# Editing an antibody Fv against a lipoprotein

The starting design was an antibody Fv that sat against two helical stretches of its target, a lipoprotein, using CDR-H2, CDR-H3 and CDR-L3.

Target: MKKWIVMGCIVLLAACAASESQLVQEGNWYQIGYQDAVTGHTQRSYKSLMELGSAKLGDYEQGYQKGLEQYCNPDVAYQIGLSGQYYEGICEGTEQAQRFRMEWQRGWNEYNQ

Starting design: VH: QVQLQESGPGLVKPSETLSLTCTVSGFSVSSYALHWVRQAPGKGLEWLGVIYTSGITMYNTPFTSRLTISVDTSKNQFSLKLSSVTAADTAVYYCARTRKRVLDHWGQGTLVTVSS VL: EIVLTQSPDFQSVTPKEKVTITCRASQSVSNYLHWYQQKPDQSPKLLIKHASQSVSGIPSRFSGSGSGTDFTLTINSLEAEDAATYYCQQHMNQPPTFGQGTKLEIK

Structure prediction before any mutation:
């Protein structure tokens, strides 16, 4: 797998992210949750999701967990930090949490030098 | 005291590789993240890529298949290679360094014209 | 990627006037927004860093303000030597991006 492909997952999903209103209209809450996690953001609150539309919370949570599996890879955490993306702590509680945080911090410190 | 200076051929033929070198003084190439930025005539600034002190590179999306940035610590230089050039790659090319998320020092720029 | 939109694209100005140039980001860049001046045939020169911090060697008539998405560069008493193109630039995230530029000319 090429390194930039993992970092570029956000770019490959740009059409989906640019169409969040479309995903809401289609009722695809799984993909909304997935996009939140692969972009490194914490889960949205119930209230926040319901303000977007008739949220299917179970679908959102399943998508979010799937996105976490992709995001919480210590092998790319250094590149995430080096790209200037703040770590919101979404990998805490996973088996990879400590390694992810340490590698993210190493990249983050270099980006901010 | 801190200086960066670009050098290389001013004319490159289409489909060939554009190759530039940035020579720095007043600091070590191994101590800062180093960038290439270009500006087509009469146009705005376009970021091309960076090489970090770790040796990791990041390239702007349109250039990922054509761009290579490398460093030569023994000569205190870093370089750019851009393959398969077209007229759209005609620009002034700048090298620059980053400190604390700021491109604080720039080279003088060198014009590269892509023409047959 | 983060898009920076400057306003205006061009302005013809009289010496001693106050000039304001704005930069709007498509998403928050916190204070990682910098301003550069570029005179004809020269490289960009850093004017203001981190939205509002002064840079050594830059005249005090240049100031910056804003945070998040809305930023302003102010030249409080324009001088003839300030005729140039001005760029905002963000370094919040990769890739760093520039505004399209604002060209100031002297009447």
């Amino acid at each position: 797998m090429k390194k930039w492909i993992v970092m570029g997952c956000i770019v490959l999903l740009a059409a989906c992210a640019a169409s969040e209103s479309q995903l809401v209209q289609e009722g695809n809450w799984y993909q909304i949750g997935y996009q939140d996690a692969v972009t490194g953001h914490t889960q949205r609150s119930y209230k926040s999701l319901m303000e977007l539309g008739s949220a299917k919370l179970g679908d959102y949570e399943q998508g979010y967990q799937k996105g976490l599996e992709q995001y919480c890879n210590p092998d790319v955490a250094y590149q995430i930090g080096l790209s200037g993306q703040y770590y919101e702590g979404i990998c805490e509680g996973t088996e990879q949490a400590q390694r992810f945080r340490m590698e993210w911090q190493r990249g983050w410190n270099e980006y901010n030098q | 005291q801190v200086q960066l200076q670009e050098s290389g051929p001013g004319l490159v033929k289409p489909s060939e590789t554009l190759s530039l070198t940035c020579t720095v003084s007043g600091f070590s190439v191994s101590s800062y993240a180093l960038h290439w930025v270009r500006q087509a005539p009469g146009k705005g600034l376009e970021w091309l890529g960076v090489i970090y002190t770790s040796g990791i590179t990041m390239y702007n999306t349109p250039f990922t298949s054509r761009l290579t940035i490398s460093v030569d610590t023994s000569k205190n230089q870093f370089s750019l290679k851009l393959s398969s050039v077209t007229a759209a790659d005609t620009a002034v090319y700048y090298c620059a360094r980053t400190r604390k998320r700021v491109l604080d020092h720039w080279g003088q720029g060198t014009l590269v014209t892509v023409s047959s | 990627e983060i898009v920076l939109t400057q306003s205006p694209d061009f302005q013809s100005v009289t010496p001693k006037e106050k000039v304001t140039i704005t930069c709007r980001a498509s998403q928050s860049v916190s204070n990682y927004l910098h301003w550069y001046q570029q005179k004809p045939d020269q490289s960009p020169k850093l004017l203001i860093k981190h939205a509002s911090q002064s840079v050594s060697g830059i005249p005090s008539r240049f100031s910056g303000s804003g945070s998040g998405t809305d930023f302003t560069l102010t030249i409080n008493s324009l001088e003839a030597e300030d005729a140039a193109t001005y760029y905002c630039q963000q370094h919040m995230n990769q890739p760093p991006t520039f505004g399209q530029g604002t060209k100031l000319e002297i009447k």

All structures and outcomes here were computed, and none was checked experimentally. Numbering is sequential along each chain. Binder residues carry VH or VL, and unlabelled residues belong to the target.

CDR-H2 covered Tyr78, Leu82 and Glu110, CDR-H3 held Tyr111 through Gln113, and CDR-L3 met Ser83, Gly84 and Tyr111.

## Trial 1: VH tyrosine 52 to phenylalanine, VL glutamine 94 to alanine

VH Tyr52 hydrogen-bonded to the Leu82 backbone and lay against Leu82, Glu110 and Tyr111; VL Gln94 contacted Ser83 and Tyr111. The variant was predicted to bind more strongly than the start and became the incumbent.

VH Phe52 kept the packing without the bond, suggesting that the ring mattered more than its hydroxyl. VL Ala94 traded Tyr111 packing for a backbone hydrogen bond. VH Thr53 and VH Ser54 lost bonds, so the contacts did not readily explain the gain.

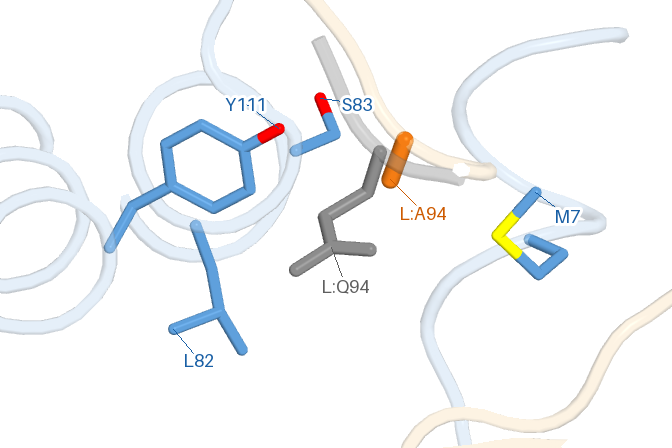
VL glutamine 94 (gray) to alanine (orange), with target Leu82, Ser83 and Tyr111 (blue). Only one of the repeated predictions is pictured each time, with dashes for its possible hydrogen bonds; the text goes by what most predictions agree on, which may be fewer bonds.

## Trial 2: VH isoleucine 56 to leucine, VH lysine 100 to glutamate

VH Ile56 touched Lys3, and VH Lys100 bonded backbone to backbone with Gln113. With these edits, binding was expected to weaken sharply. No reliable pose emerged. Charge reversal near the target's C-terminus may have hurt, but neither edit was isolated.

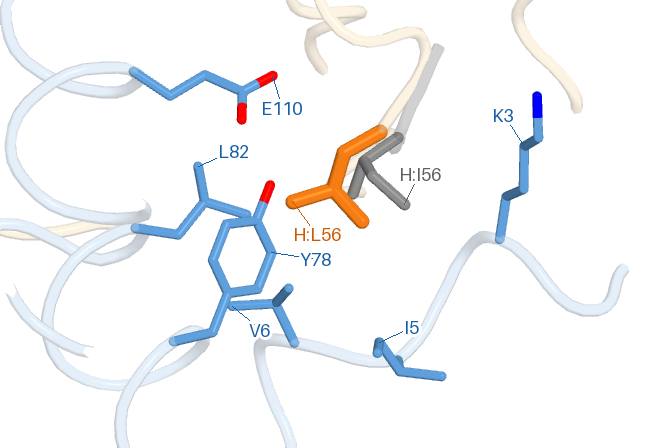
VH isoleucine 56 to leucine, overlaid on the earlier pose near Lys3, Tyr78 and Leu82.

## Trial 3: VL asparagine 93 to isoleucine, VL alanine 94 to glutamine

VL Asn93 bonded to the Gly84 backbone, and the VL Ala94 backbone to Ser83 and Tyr111. This variant registered tighter predicted binding and became the incumbent.

VL Ile93 only grazed the target, the restored VL Gln94 rested against Tyr111 again, and VH Ser54 regained its Tyr78 bond. Those recoveries plausibly outweighed the lost bonds.

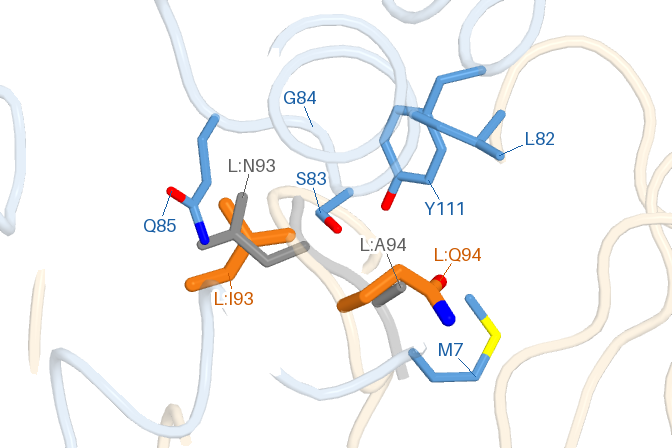
VL asparagine 93 to isoleucine and VL alanine 94 to glutamine, beside Ser83, Gly84 and Tyr111.

## Trial 4: VH phenylalanine 52 to asparagine, VH isoleucine 56 to asparagine

Both old residues leaned on Leu82, and VH Phe52 also on Tyr111. As modelled, the variant seemed to bind far less strongly than the incumbent. It could not be placed confidently, perhaps because small polar amides cover a hydrophobic patch poorly.

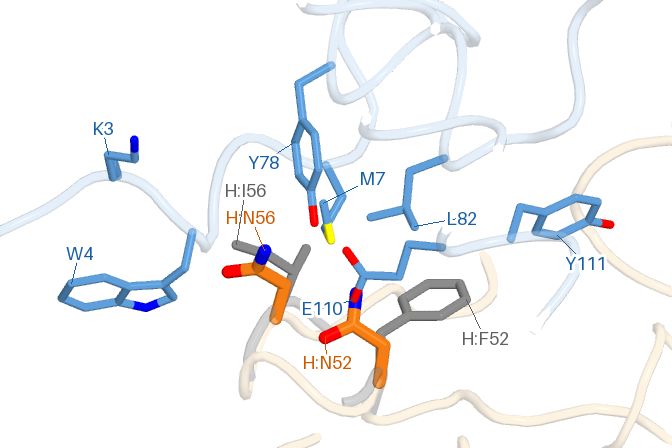
Both VH edits to asparagine, overlaid on the earlier pose near Leu82 and Tyr111.

## Trial 5: VH threonine 53 to arginine, VL isoleucine 93 to tyrosine

VH Thr53 hydrogen-bonded to Gln113, while VL Ile93 skimmed Ser83 through Gln85 and Tyr111. These edits were expected to weaken binding greatly. Two bulkier residues may have crowded the interface, though no dependable pose was available to show it.

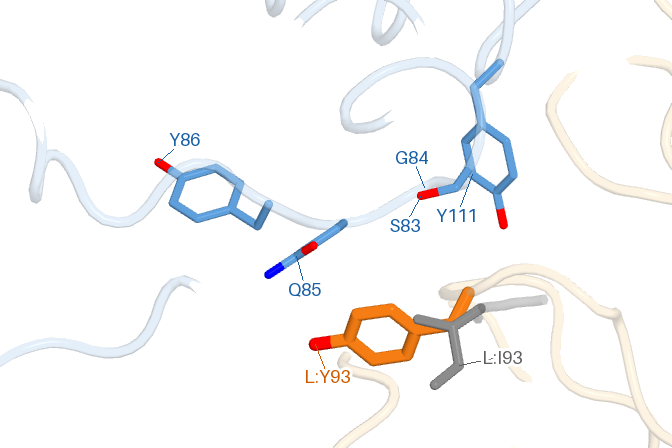
VL isoleucine 93 to tyrosine, near Gly84, Gln85 and Tyr111.

## Trial 6: VH serine 54 to valine, VH isoleucine 56 to leucine

VH Ser54 hydrogen-bonded to Tyr78 and Glu110, and VH Ile56 touched Leu82. Predicted binding came out looser than the incumbent's.

VH Leu56 reached Trp4 and Leu82, but VH Val54 made no hydrogen bonds and VH Thr53 lost its bond to Gln113. Removing the serine hydroxyl was a likely cost.

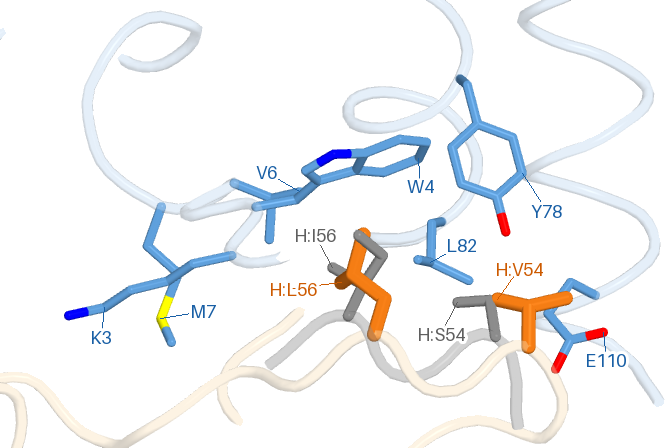
VH serine 54 to valine and VH isoleucine 56 to leucine, near Tyr78, Leu82 and Glu110.

## Trial 7: VH threonine 53 to tyrosine, VH tyrosine 59 to isoleucine

VH Thr53 bonded to Gln113, and VH Tyr59 brushed Met7. The variant appeared, in the prediction, to bind less strongly.

VH Tyr53 lay against Glu110 and Gln113, VH Ile59 stayed marginal, and VL Ile93 gained Gln85 packing. The added contact perhaps failed to repay the lost hydrogen bond.

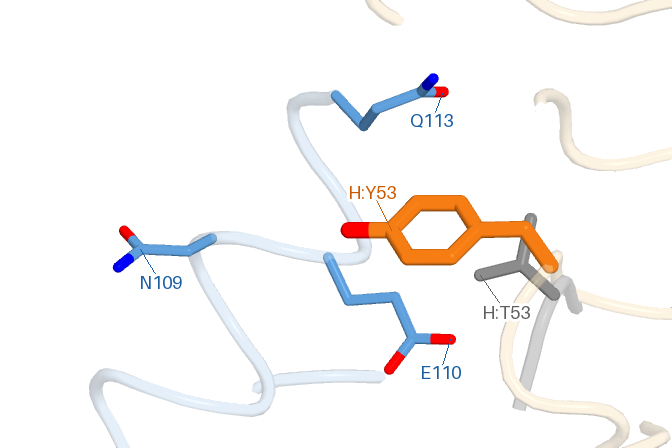
VH threonine 53 to tyrosine, beside Glu110 and Gln113.

## Trial 8: VH threonine 57 to valine, VH arginine 101 to tyrosine

VH Thr57 hardly reached Trp4, whereas VH Arg101 lay on Tyr111 and bonded to Asn112. With both edits applied, computed binding fell steeply, and the pose was uncertain. The arginine had more contacts to lose, making its removal the likelier cause.

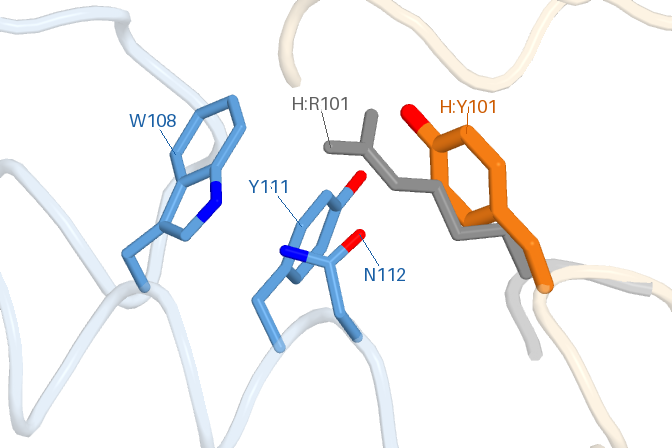
VH arginine 101 to tyrosine, overlaid on the earlier pose near Trp108, Tyr111 and Asn112.

## Trial 9: VH isoleucine 56 to threonine, VL methionine 92 to glycine

VH Ile56 contacted Leu82, and VL Met92 grazed Gly84 and Tyr111. Predicted binding was about as tight as before, so the incumbent stayed.

VH Thr56 kept Leu82 and bonded to Tyr78, VL Gly92 remained peripheral, and VL Gln94 gained a Tyr111 bond. Glycine's flexibility may have offset these additions.

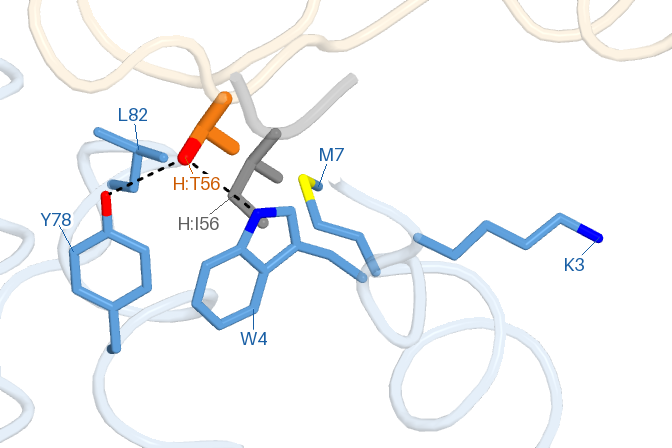
VH isoleucine 56 to threonine, beside Tyr78 and Leu82.

## Trial 10: VH serine 54 to arginine, VL glutamine 94 to leucine

VH Ser54 bridged Tyr78 and Glu110, and VL Gln94 held Ser83 and Tyr111. The modelled variant seemed to bind less strongly than the incumbent.

VL Leu94 preserved its contacts, and the VL Met92 backbone gained a Tyr111 bond. VH Arg54 touched Glu110 but lost the serine's bonds and approached the like-charged Arg106, making it the likelier liability.

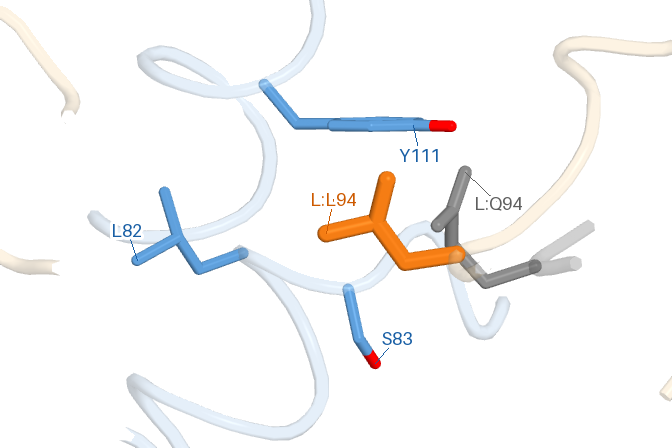
VL glutamine 94 to leucine, beside Ser83 and Tyr111.

## Trial 11: VH phenylalanine 52 to methionine, VL isoleucine 93 to leucine

VH Phe52 spanned Leu82 and Tyr111, while VL Ile93 sat loosely near Gly84. After these edits, binding was expected to weaken.

VH Met52 contacted Leu82 and Glu110 but left Tyr111, and VH Met58 lost Ser83. VL Leu93 settled against Gly84 and Gln85, and VH Ile56 reached Tyr78, apparently too little to replace the aromatic ring.

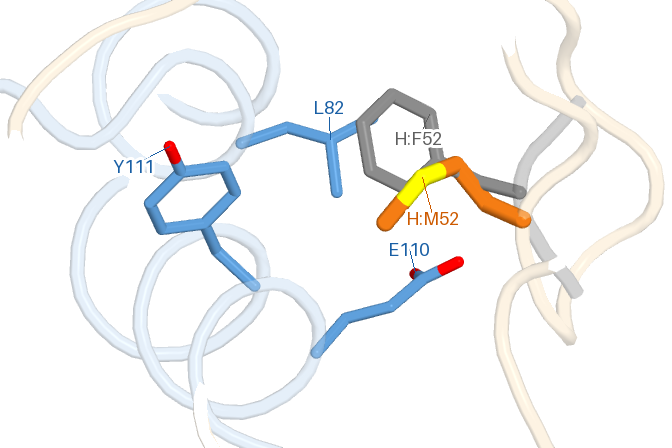
VH phenylalanine 52 to methionine, with Leu82, Glu110 and Tyr111.

## Trial 12: VH threonine 53 to lysine, VH methionine 58 to valine

VH Thr53 bonded to Gln113, and VH Met58 covered Met7, Leu82 and Ser83. The prediction was for looser binding.

VH Lys53 touched Gln113 without bonding, and VH Val58 seemed too short to reach Leu82. VH Ser54 also lost Tyr78 and VH Ile56 lost Leu82, suggesting a wider loosening of CDR-H2.

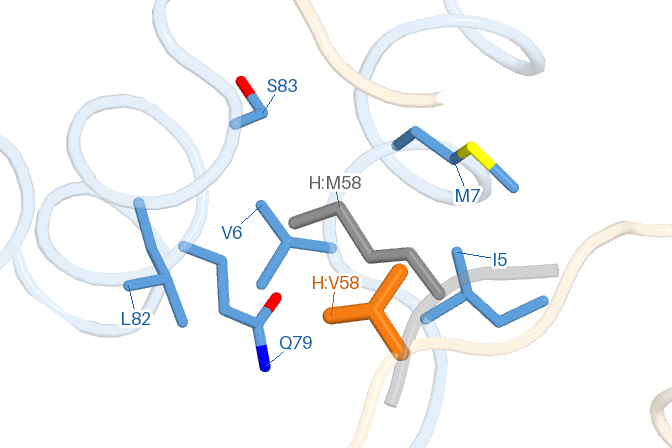
VH methionine 58 to valine, near Met7, Leu82 and Ser83.

## Trial 13: VH phenylalanine 52 to leucine, VL glutamine 94 to tyrosine

Both old residues pressed on Tyr111, with VH Phe52 also on Leu82 and VL Gln94 on Ser83. The variant was modelled as binding far less strongly and had no trustworthy pose. Removing one ring and adding another may have spoiled the fit around Tyr111.

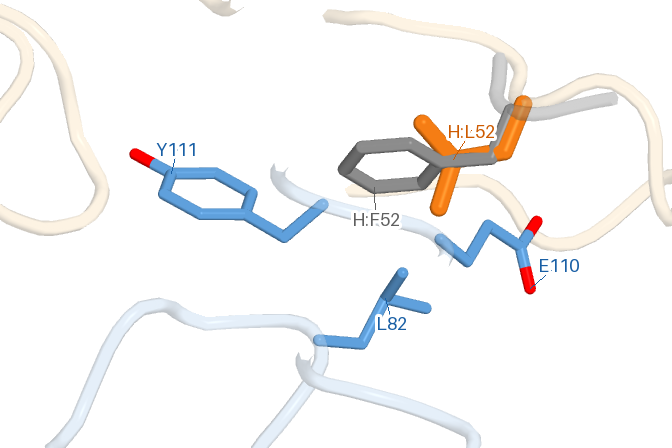
VH phenylalanine 52 to leucine, overlaid on the earlier pose near Leu82 and Tyr111.

## Trial 14: VH isoleucine 56 to threonine, VH arginine 99 to tyrosine

VH Ile56 rested on Leu82, and VH Arg99 scarcely met Gln113. With these edits, binding was expected to strengthen, and the variant became the incumbent.

VH Thr56 again added a Tyr78 bond while keeping Leu82, as suits a side chain with both hydroxyl and methyl groups. VH Tyr99 stayed marginal. Since the same threonine only tied in trial 9, the accompanying edits probably mattered, though the contacts did not show how.

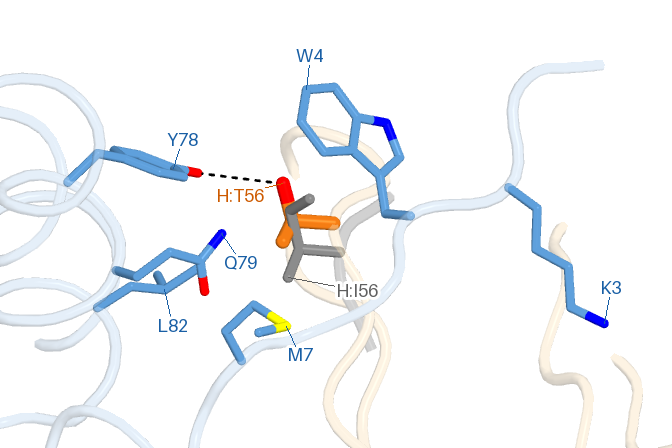
VH isoleucine 56 to threonine, with Tyr78, Gln79 and Leu82.

## Trial 15: VH serine 54 to methionine, VH methionine 58 to asparagine

VH Ser54 bonded to Tyr78 and Glu110, and VH Met58 covered Val6, Leu82 and Ser83. Computed binding was less tight than the new incumbent's.

VH Met54 lay against Glu110 and kept only its backbone bond, while VH Asn58 made no consistent contact. A new backbone bond from VH Thr53 to Glu110 apparently could not compensate.

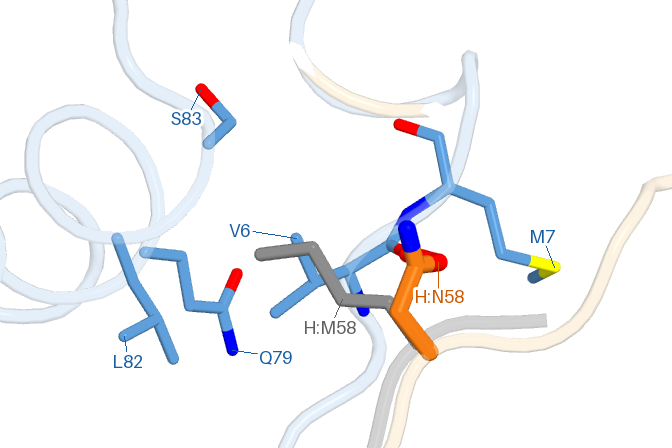
VH methionine 58 to asparagine, near Val6, Leu82 and Ser83.

## Trial 16: VH arginine 101 to isoleucine, VL histidine 91 to tyrosine

Both old residues lay against Tyr111; VH Arg101 also bonded to Asn112, and the VL His91 backbone to Tyr111. Predicted binding seemed far weaker, and no convincing pose remained. Disturbing two partners of Tyr111 at once was a plausible cause.

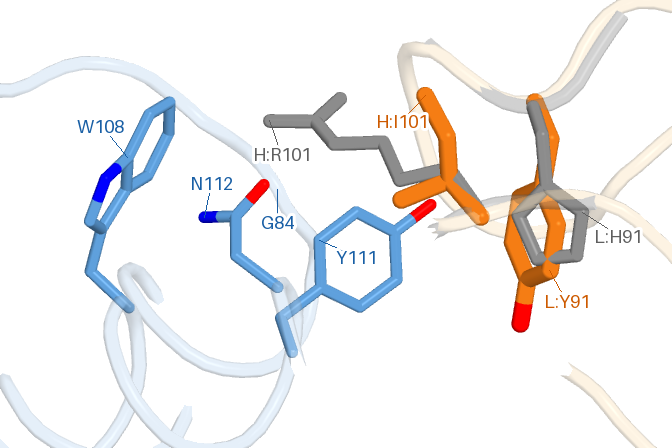
VH arginine 101 to isoleucine and VL histidine 91 to tyrosine, overlaid on the earlier pose near Tyr111 and Asn112.

## The final design and what the target wants

The trial 14 variant ranked best, with a confidently modelled interface and predicted binding far stronger than the start's. Its retained edits gave VH Phe52, VH Thr56, VH Tyr99 and VL Ile93.

Final design: VH: QVQLQESGPGLVKPSETLSLTCTVSGFSVSSYALHWVRQAPGKGLEWLGVIFTSGTTMYNTPFTSRLTISVDTSKNQFSLKLSSVTAADTAVYYCARTYKRVLDHWGQGTLVTVSS VL: EIVLTQSPDFQSVTPKEKVTITCRASQSVSNYLHWYQQKPDQSPKLLIKHASQSVSGIPSRFSGSGSGTDFTLTINSLEAEDAATYYCQQHMIQPPTFGQGTKLEIK

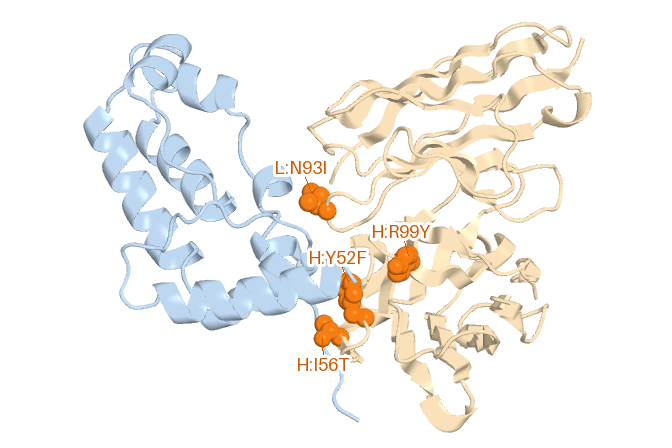
The final complex, with the target pale blue, the binder pale orange and side chains that differ from the start as orange spheres.

Every edit came paired, so single-position preferences remain inferences. The predictions favored covering Leu82 and Tyr111 with an aromatic ring at VH 52, supported by a long hydrophobic side chain at VH 58. They favored small hydroxyl-bearing residues at VH 53, 54 and 56 for bonding to Gln113, Glu110 and Tyr78. VH Arg101, VL His91 and VL Gln94 completed the packing around Tyr111, while the backbones of VH Lys100 and VL Gln94 held Gln113 and Ser83, respectively.

The predictions disfavored variants with bulky or hydrophobic residues at VH 53 or 54, no ring at VH 52, a shorter side chain at VH 58, glutamate at VH 100, tyrosine at VL 91, 93 or 94, or a replacement for VH Arg101.